# Designing a nanobody against a RelE/ParE family toxin

The target is a type II toxin-antitoxin system RelE/ParE family toxin.

Target sequence: MSWAWEYAFGAEEAARTAPTAFLTEVERKAAELVRAAEAQYLQGRSHVGGDPKGGDITVPGGMFTYRIVVRAERVYVVQITHLGF

Starting nanobody: DVQLVESGGGLVQAGGSLRLSCAASGFTFSDYYMYWGRQAPGKGREWVSGINKDGSSTAYASSVKGRFTISRDNAKNTLYLQMNNLKPEDTALYYCARLRTKDGTTVGGGGDHWGQGTQVTVSS

Computed backbone of the complex, before any changes:
Amino acid sequence: MSWAWEYAFGAEEAARTAPTAFLTEVERKAAELVRAAEAQYLQGRSHVGGDPKGGDITVPGGMFTYRIVVRAERVYVVQITHLGF
Amino acid sequence: DVQLVESGGGLVQAGGSLRLSCAASGFTFSDYYMYWGRQAPGKGREWVSGINKDGSSTAYASSVKGRFTISRDNAKNTLYLQMNNLKPEDTALYYCARLRTKDGTTVGGGGDHWGQGTQVTVSS
């Protein structure tokens, strides 16, 4: 099982109503976060002291928030916001 | 009372530069995602650029990427847009906006706060 990303905690519902072009940008950035997390945490899984990384990321047309859960090898997109243009 | 007041627009020749400012008051500026939009005559509104709460993540419409830079100064409650290499097609009313909620819980919903805008006119 390798690192992956998924929508979680209600972001799935928001994704069902968001425009495809915006979702493409969110998913592209989420995949980038997966690759970065895999490179950073695969060799040093306990390096971060157990604190999950998270943040907010700007994409064309809006933003999303995410959490990195190292034990699950997952980047969770937990909130998306499309600005309605 | 949420207020957003844009300034820095004007008439500029193609190839020129302008820096827009947006002074924010009536809310905790550093808690909100902020963005710039524009509206050209006879066209709908276009998202131009957005910036996250601490300024560490930015994004741009493809039509302005590489020419415009968004930034914010949370100590001064001010949002900026540096516009370089301006083109006639950049002519528009530019307004800054605050996301309607701190957590961004809405998809496709209007209700963001916008300023009145500042006019940018780029001549050939």

Every structure and outcome here comes from computational prediction rather than measurement.

## The CDR1 tyrosines and CDR2

In the starting design, our first reference, binder Y33 rests against target T58, M63 and L83 and hydrogen-bonds to the G62 backbone. Can we substitute Y to F at position 33 without losing binding? No, predicted binding drops. The mutant cannot be placed reliably on the target, but since phenylalanine keeps the ring, uncompensated loss of the hydroxyl is a plausible cause.

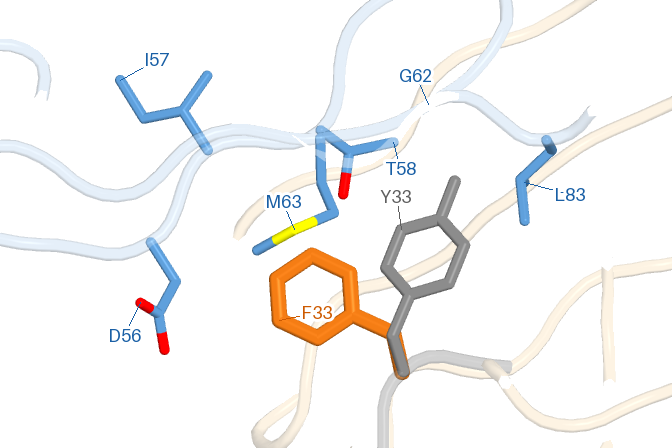
Y to F at position 33, with the old side chain gray, the new one orange, and target residues including T58, G62 and M63 blue. Here and below, any dashes link polar atoms that lie close in one sampled model; the text follows the consensus of the predictions, so the two can differ.

Does Y to V at position 33, against the same patch, give the target a stronger partner? No, a weaker one is predicted, with uncertain geometry. Valine stays hydrophobic but is shorter and cannot replace the hydrogen bond.

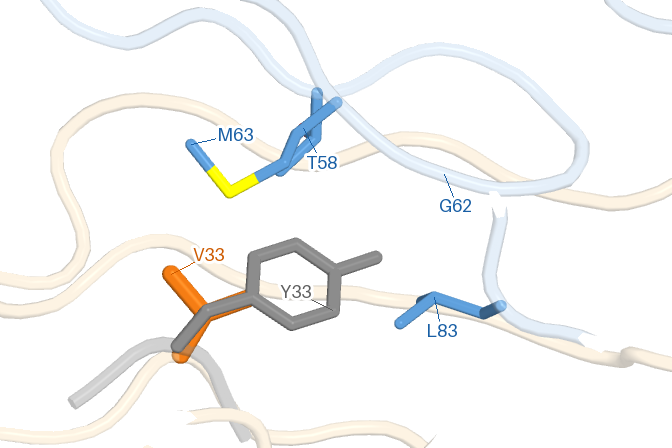
Y to V at position 33, with target T58, G62, M63 and L83.

Is trimming that side chain further, Y to A at position 33, enhancing, neutral or detrimental? Detrimental, by prediction. No dependable pose emerges; presumably a methyl group offers little in exchange for the tyrosine's contacts.

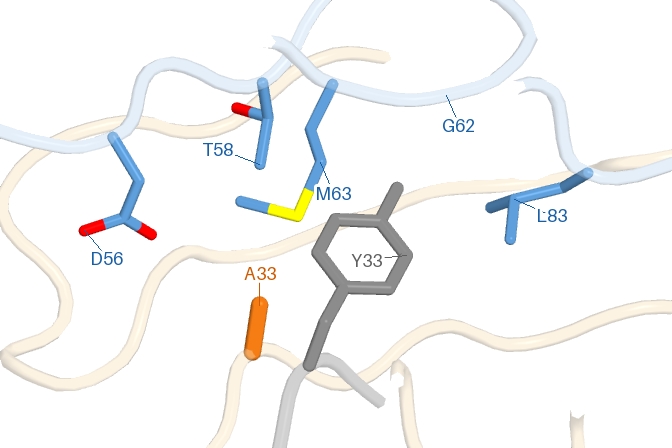
Y to A at position 33, with target T58, G62, M63 and L83.

Binder N52 in CDR2 lies against target D56 and hydrogen-bonds to its backbone, while its own backbone bonds to target T58. Binder G111 in CDR3 has no lasting contact. If N to H at position 52 and G to D at position 111 were the only differences from the reference, would binding stay the same? No, computed binding falls sharply. The pose is unresolved, and this pair alone cannot assign blame.

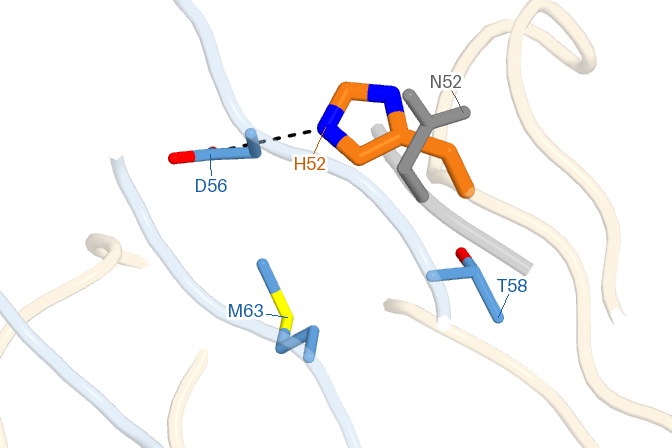
N to H at position 52, with target D56, T58 and M63.

Binder Y35 in CDR1 leans on target L83 and F85. Does Y to M at position 35 compromise binding? Yes, modelled binding weakens. The new contacts are uncertain, but a flexible chain may cover these hydrophobic residues less well than a flat ring.

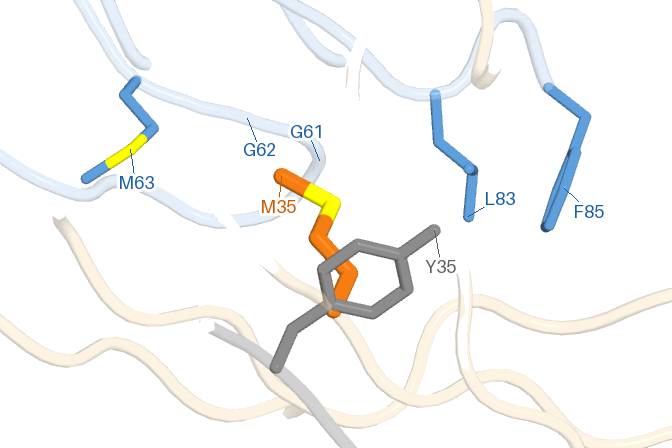
Y to M at position 35, with target M63, L83 and F85.

Binder K53 in CDR2 only grazes target D56, while binder Y33 covers the patch around target M63. Suppose we introduce Y to S at position 33 and K to S at position 53: what happens? Little change is predicted, so the reference stays. Both serines hydrogen-bond to target D56, as does the backbone of binder S53. These bonds may offset the loss of the tyrosine's contacts and of the backbone bonds from binder S57 to target T58 and binder G104 to target T81.

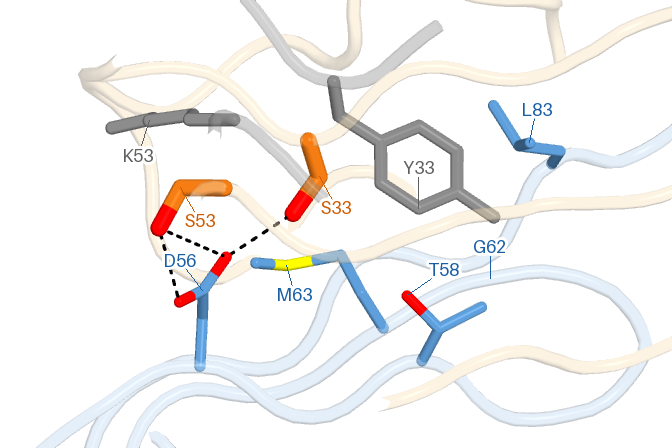
Y to S at position 33 and K to S at position 53, with target D56, T58 and M63.

Can we safely make N to H at position 52 alone, where the asparagine holds target D56 and T58? No, expected binding drops steeply, so this substitution is enough to account for the earlier pair's result. There is no trustworthy pose, but the bulkier ring probably cannot reproduce the amide's hydrogen-bond geometry.

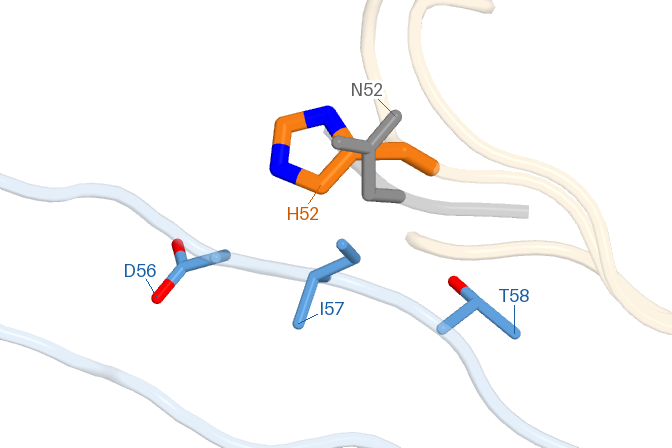
N to H at position 52, with target D56, I57 and T58.

## Around target T58 and Q79

Binder G50 in CDR2 brushes target T58, and the backbone of binder G104 in CDR3 hydrogen-bonds to target Q79 and T81. Do G to A at position 50 and G to R at position 104 make a stronger partner? No, a far weaker one is predicted, with no settled placement. Either new side chain might crowd the interface or restrict a backbone shape that glycine allows.

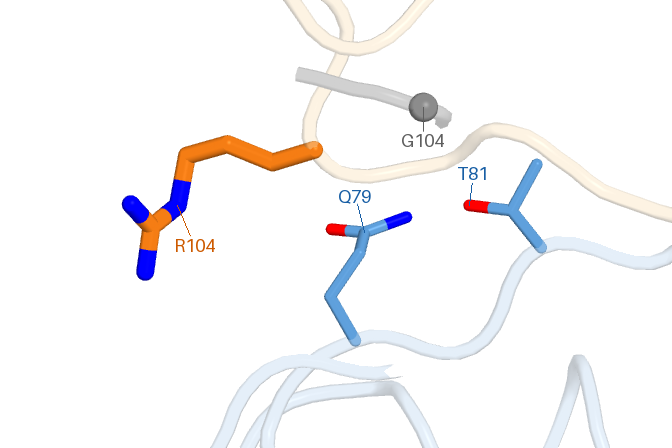
G to R at position 104, laid onto the reference pose, with target Q79 and T81.

Binder S57 in CDR2 sits against target I57 and hydrogen-bonds with T58. How would you classify S to L at position 57 combined with G to K at position 104, the glycine beside target Q79 and T81? Strongly detrimental in the prediction, and the pose is unreliable. Leucine lacks serine's hydroxyl and lysine adds bulk and charge, so either could be responsible.

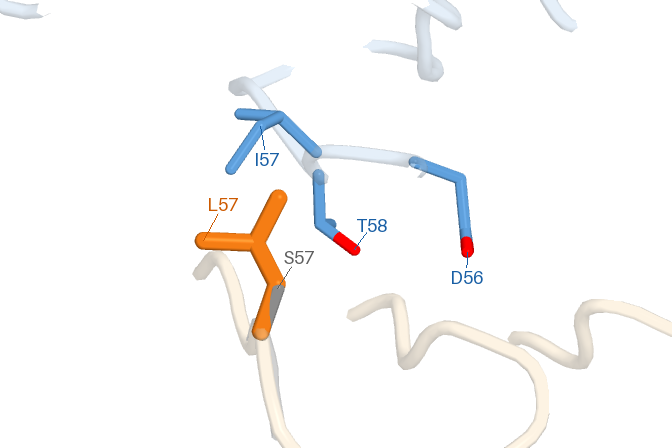
S to L at position 57, laid onto the reference pose, with target D56, I57 and T58.

Binder T101 in CDR3 has no stable target contact, unlike Y33 on the target's M63 patch. With Y to F at position 33 and T to G at position 101, would binding remain the same? No, it is predicted to decrease greatly. The complex is poorly defined, but phenylalanine alone costs less, suggesting that glycine adds harm, perhaps by loosening CDR3.

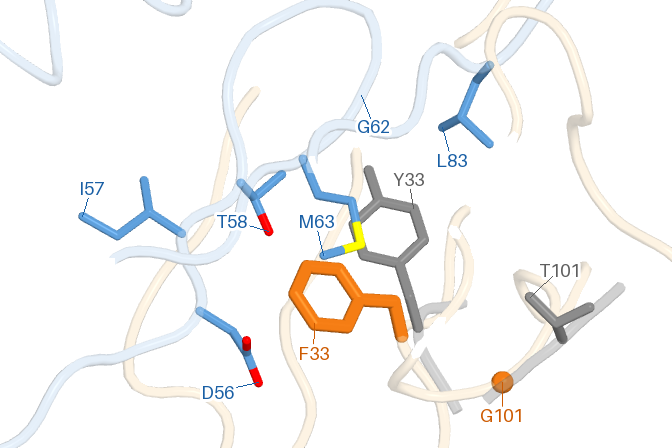
Y to F at position 33 and T to G at position 101, with target T58, G62, M63 and L83.

Binder I51 in CDR2 just reaches target T58. Does I to P at position 51 compromise binding? Yes, computed binding suffers. No clear pose is available, but proline removes a backbone hydrogen-bond donor and may distort the strand that positions binder N52.

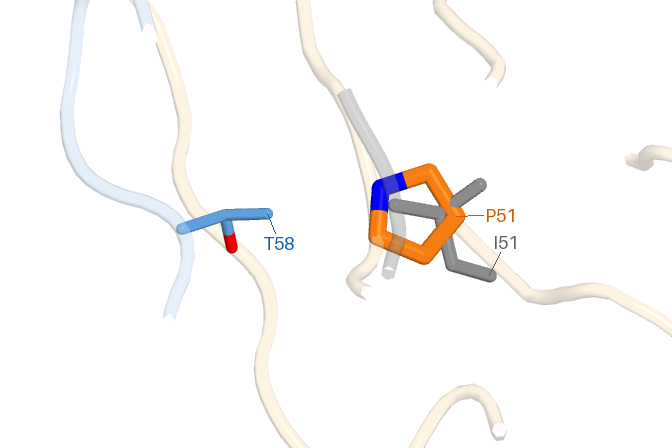
I to P at position 51, with target T58.

## CDR3 and the surface around target M63 and L83

In CDR3, binder T105 skims target Q79 and T81, and binder G108 makes no persistent contact. Suppose we introduce T to S at position 105 and G to N at position 108: what happens? Predicted binding improves, and this mutant becomes the reference. Binder S105 only grazes target Q79, and N108 finds no steady partner, so the contacts do not explain the gain.

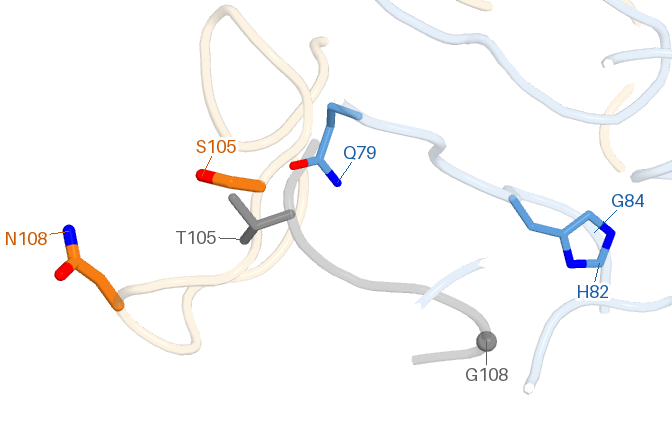
T to S at position 105 and G to N at position 108, with target Q79, H82 and G84.

Binder L99 nestles against target M63 and L83, while binder D103 lightly touches target M63, T65, Q79 and T81. Can we make L to S at position 99 and D to V at position 103 without losing binding? No, binding is expected to drop. The pose shifts: binder S99 keeps target L83 but loses M63, binder V103 merely brushes target Q79, and binder G104 loses its bond to target T81. Reduced hydrophobic cover may contribute, though neither substitution is tested alone.

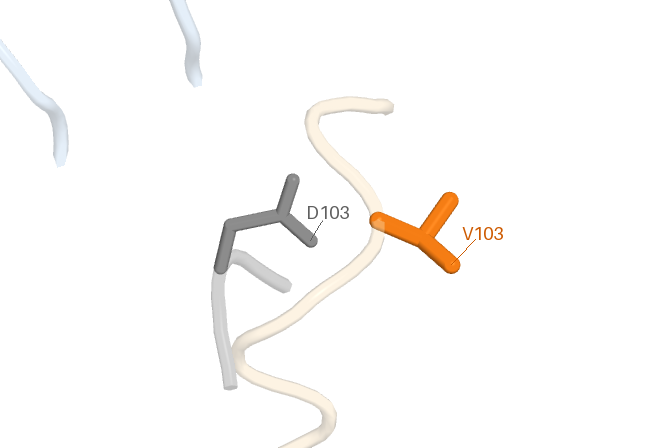
D to V at position 103, with the old binder laid onto the new pose and no target residue close enough to draw.

Binder Y33 still lies on target T58, M63 and L83 and bonds to G62, and binder D103 retains its light contacts. Do Y to P at position 33 and D to G at position 103 give the target a stronger partner? Yes, a stronger one is predicted, and both substitutions join the reference.

Binder P33 packs against target M63 alone, and binder G103 has no lasting contact. The pose shifts so that binder S105 rests on target I80 and hydrogen-bonds to its backbone. Binder G104 bonds to target Q79 instead of T81, and the binder's S57 backbone releases target T58. The pair may let CDR3 settle more closely along the target strand, but neither substitution can take sole credit.

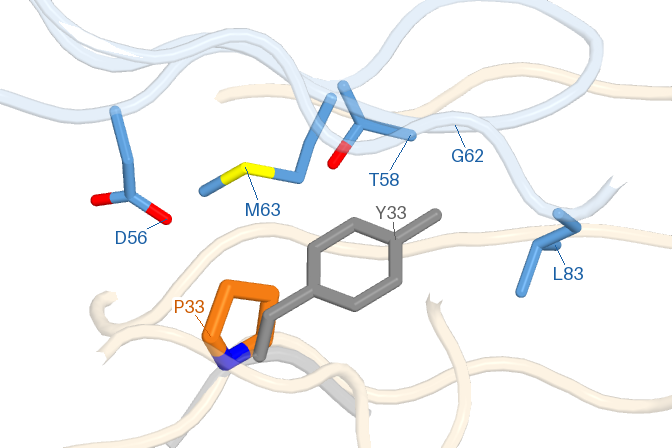
Y to P at position 33, with target T58, G62, M63 and L83.

In this reference, binder V107 packs against target A14 and A18, and binder T101 grazes target Q79. Are T to L at position 101 and V to Y at position 107 enhancing, neutral or detrimental? Severely detrimental to modelled affinity. Binder L101 still grazes Q79, but Y107 leaves the alanines and only skims target H82 and G84. Binder G104 and N108 lose backbone bonds to target Q79 and H82, respectively, and binder S105 stops packing against target I80. Tyrosine may be too large for valine's niche, prying the loop away.

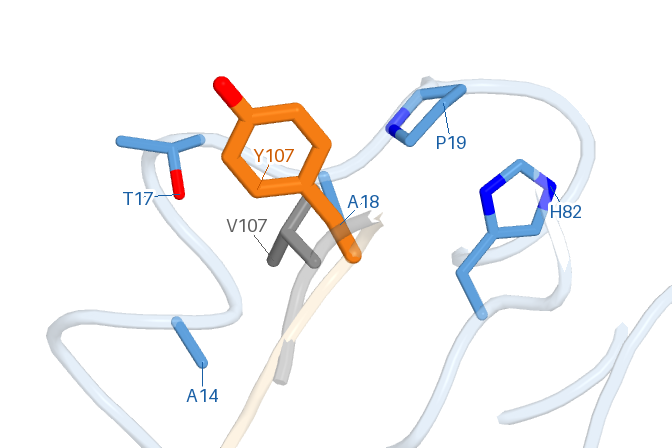
V to Y at position 107, with target A14, T17, A18, P19 and H82.

Binder G111 now lightly touches target L83. If G to Q at position 111 were the only difference, would binding remain the same? No, it is predicted to increase, and the substitution is kept. Binder Q111 only brushes target L83 and F85. Framework W47 of the binder stops packing against L83, and binder G109 and G110 lose backbone bonds with target L83 and H82, respectively. These contacts leave the improvement unexplained.

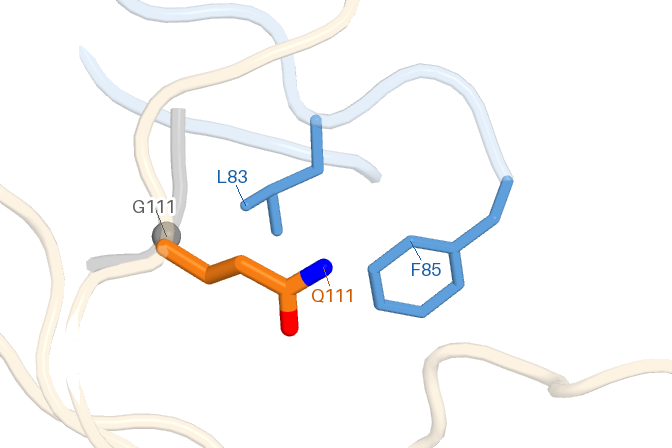
G to Q at position 111, with target L83 and F85.

## The whole interface

The best design carries Y to P at position 33, D to G at 103, T to S at 105, G to N at 108 and G to Q at 111. Its predicted binding is far better than the start's, and its interface is modelled with confidence.

Final nanobody: DVQLVESGGGLVQAGGSLRLSCAASGFTFSDYPMYWGRQAPGKGREWVSGINKDGSSTAYASSVKGRFTISRDNAKNTLYLQMNNLKPEDTALYYCARLRTKGGSTVNGGQDHWGQGTQVTVSS

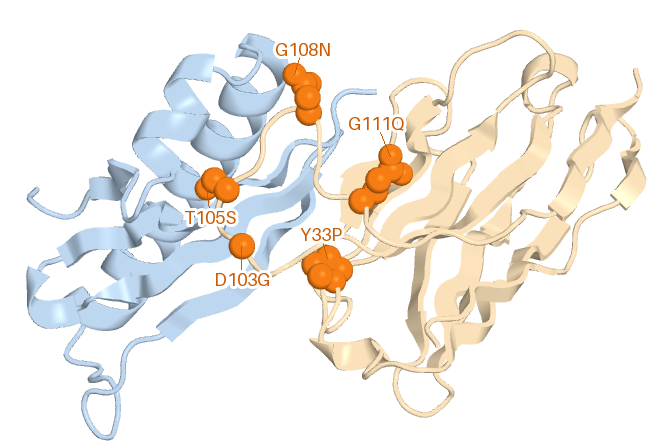
The final complex, with the target pale blue, the binder pale orange, and side chains that differ from the start as orange spheres.

What does this target want? The predictions favor hydrophobic cover for target M63, L83 and F85, supplied chiefly by the binder's aromatic Y35 and W47 and aliphatic L99, with R45 also against F85. Binder W47 and A59 cover target V59 and P60. Along target D56 to T58, the predictions favor compact polar side chains: asparagine at binder position 52 and probably serine at 57.

In CDR3, the favored arrangement runs binder residues 104 to 109 along target Q79, I80 and H82, mostly through backbone hydrogen bonds. It uses glycine at 104, a small hydroxyl side chain at 105 and a compact hydrophobe at 107, facing target A14 and A18. Glutamine at 111 is also favored.

The predictions argue against histidine at 52, proline at 51, methionine at 35 and, on the evidence of paired substitutions only, large residues at 104 or 107. Binder Y33 appears replaceable only with help: every lone substitution tried there lowers predicted binding, whereas proline at 33 together with glycine at 103 raises it.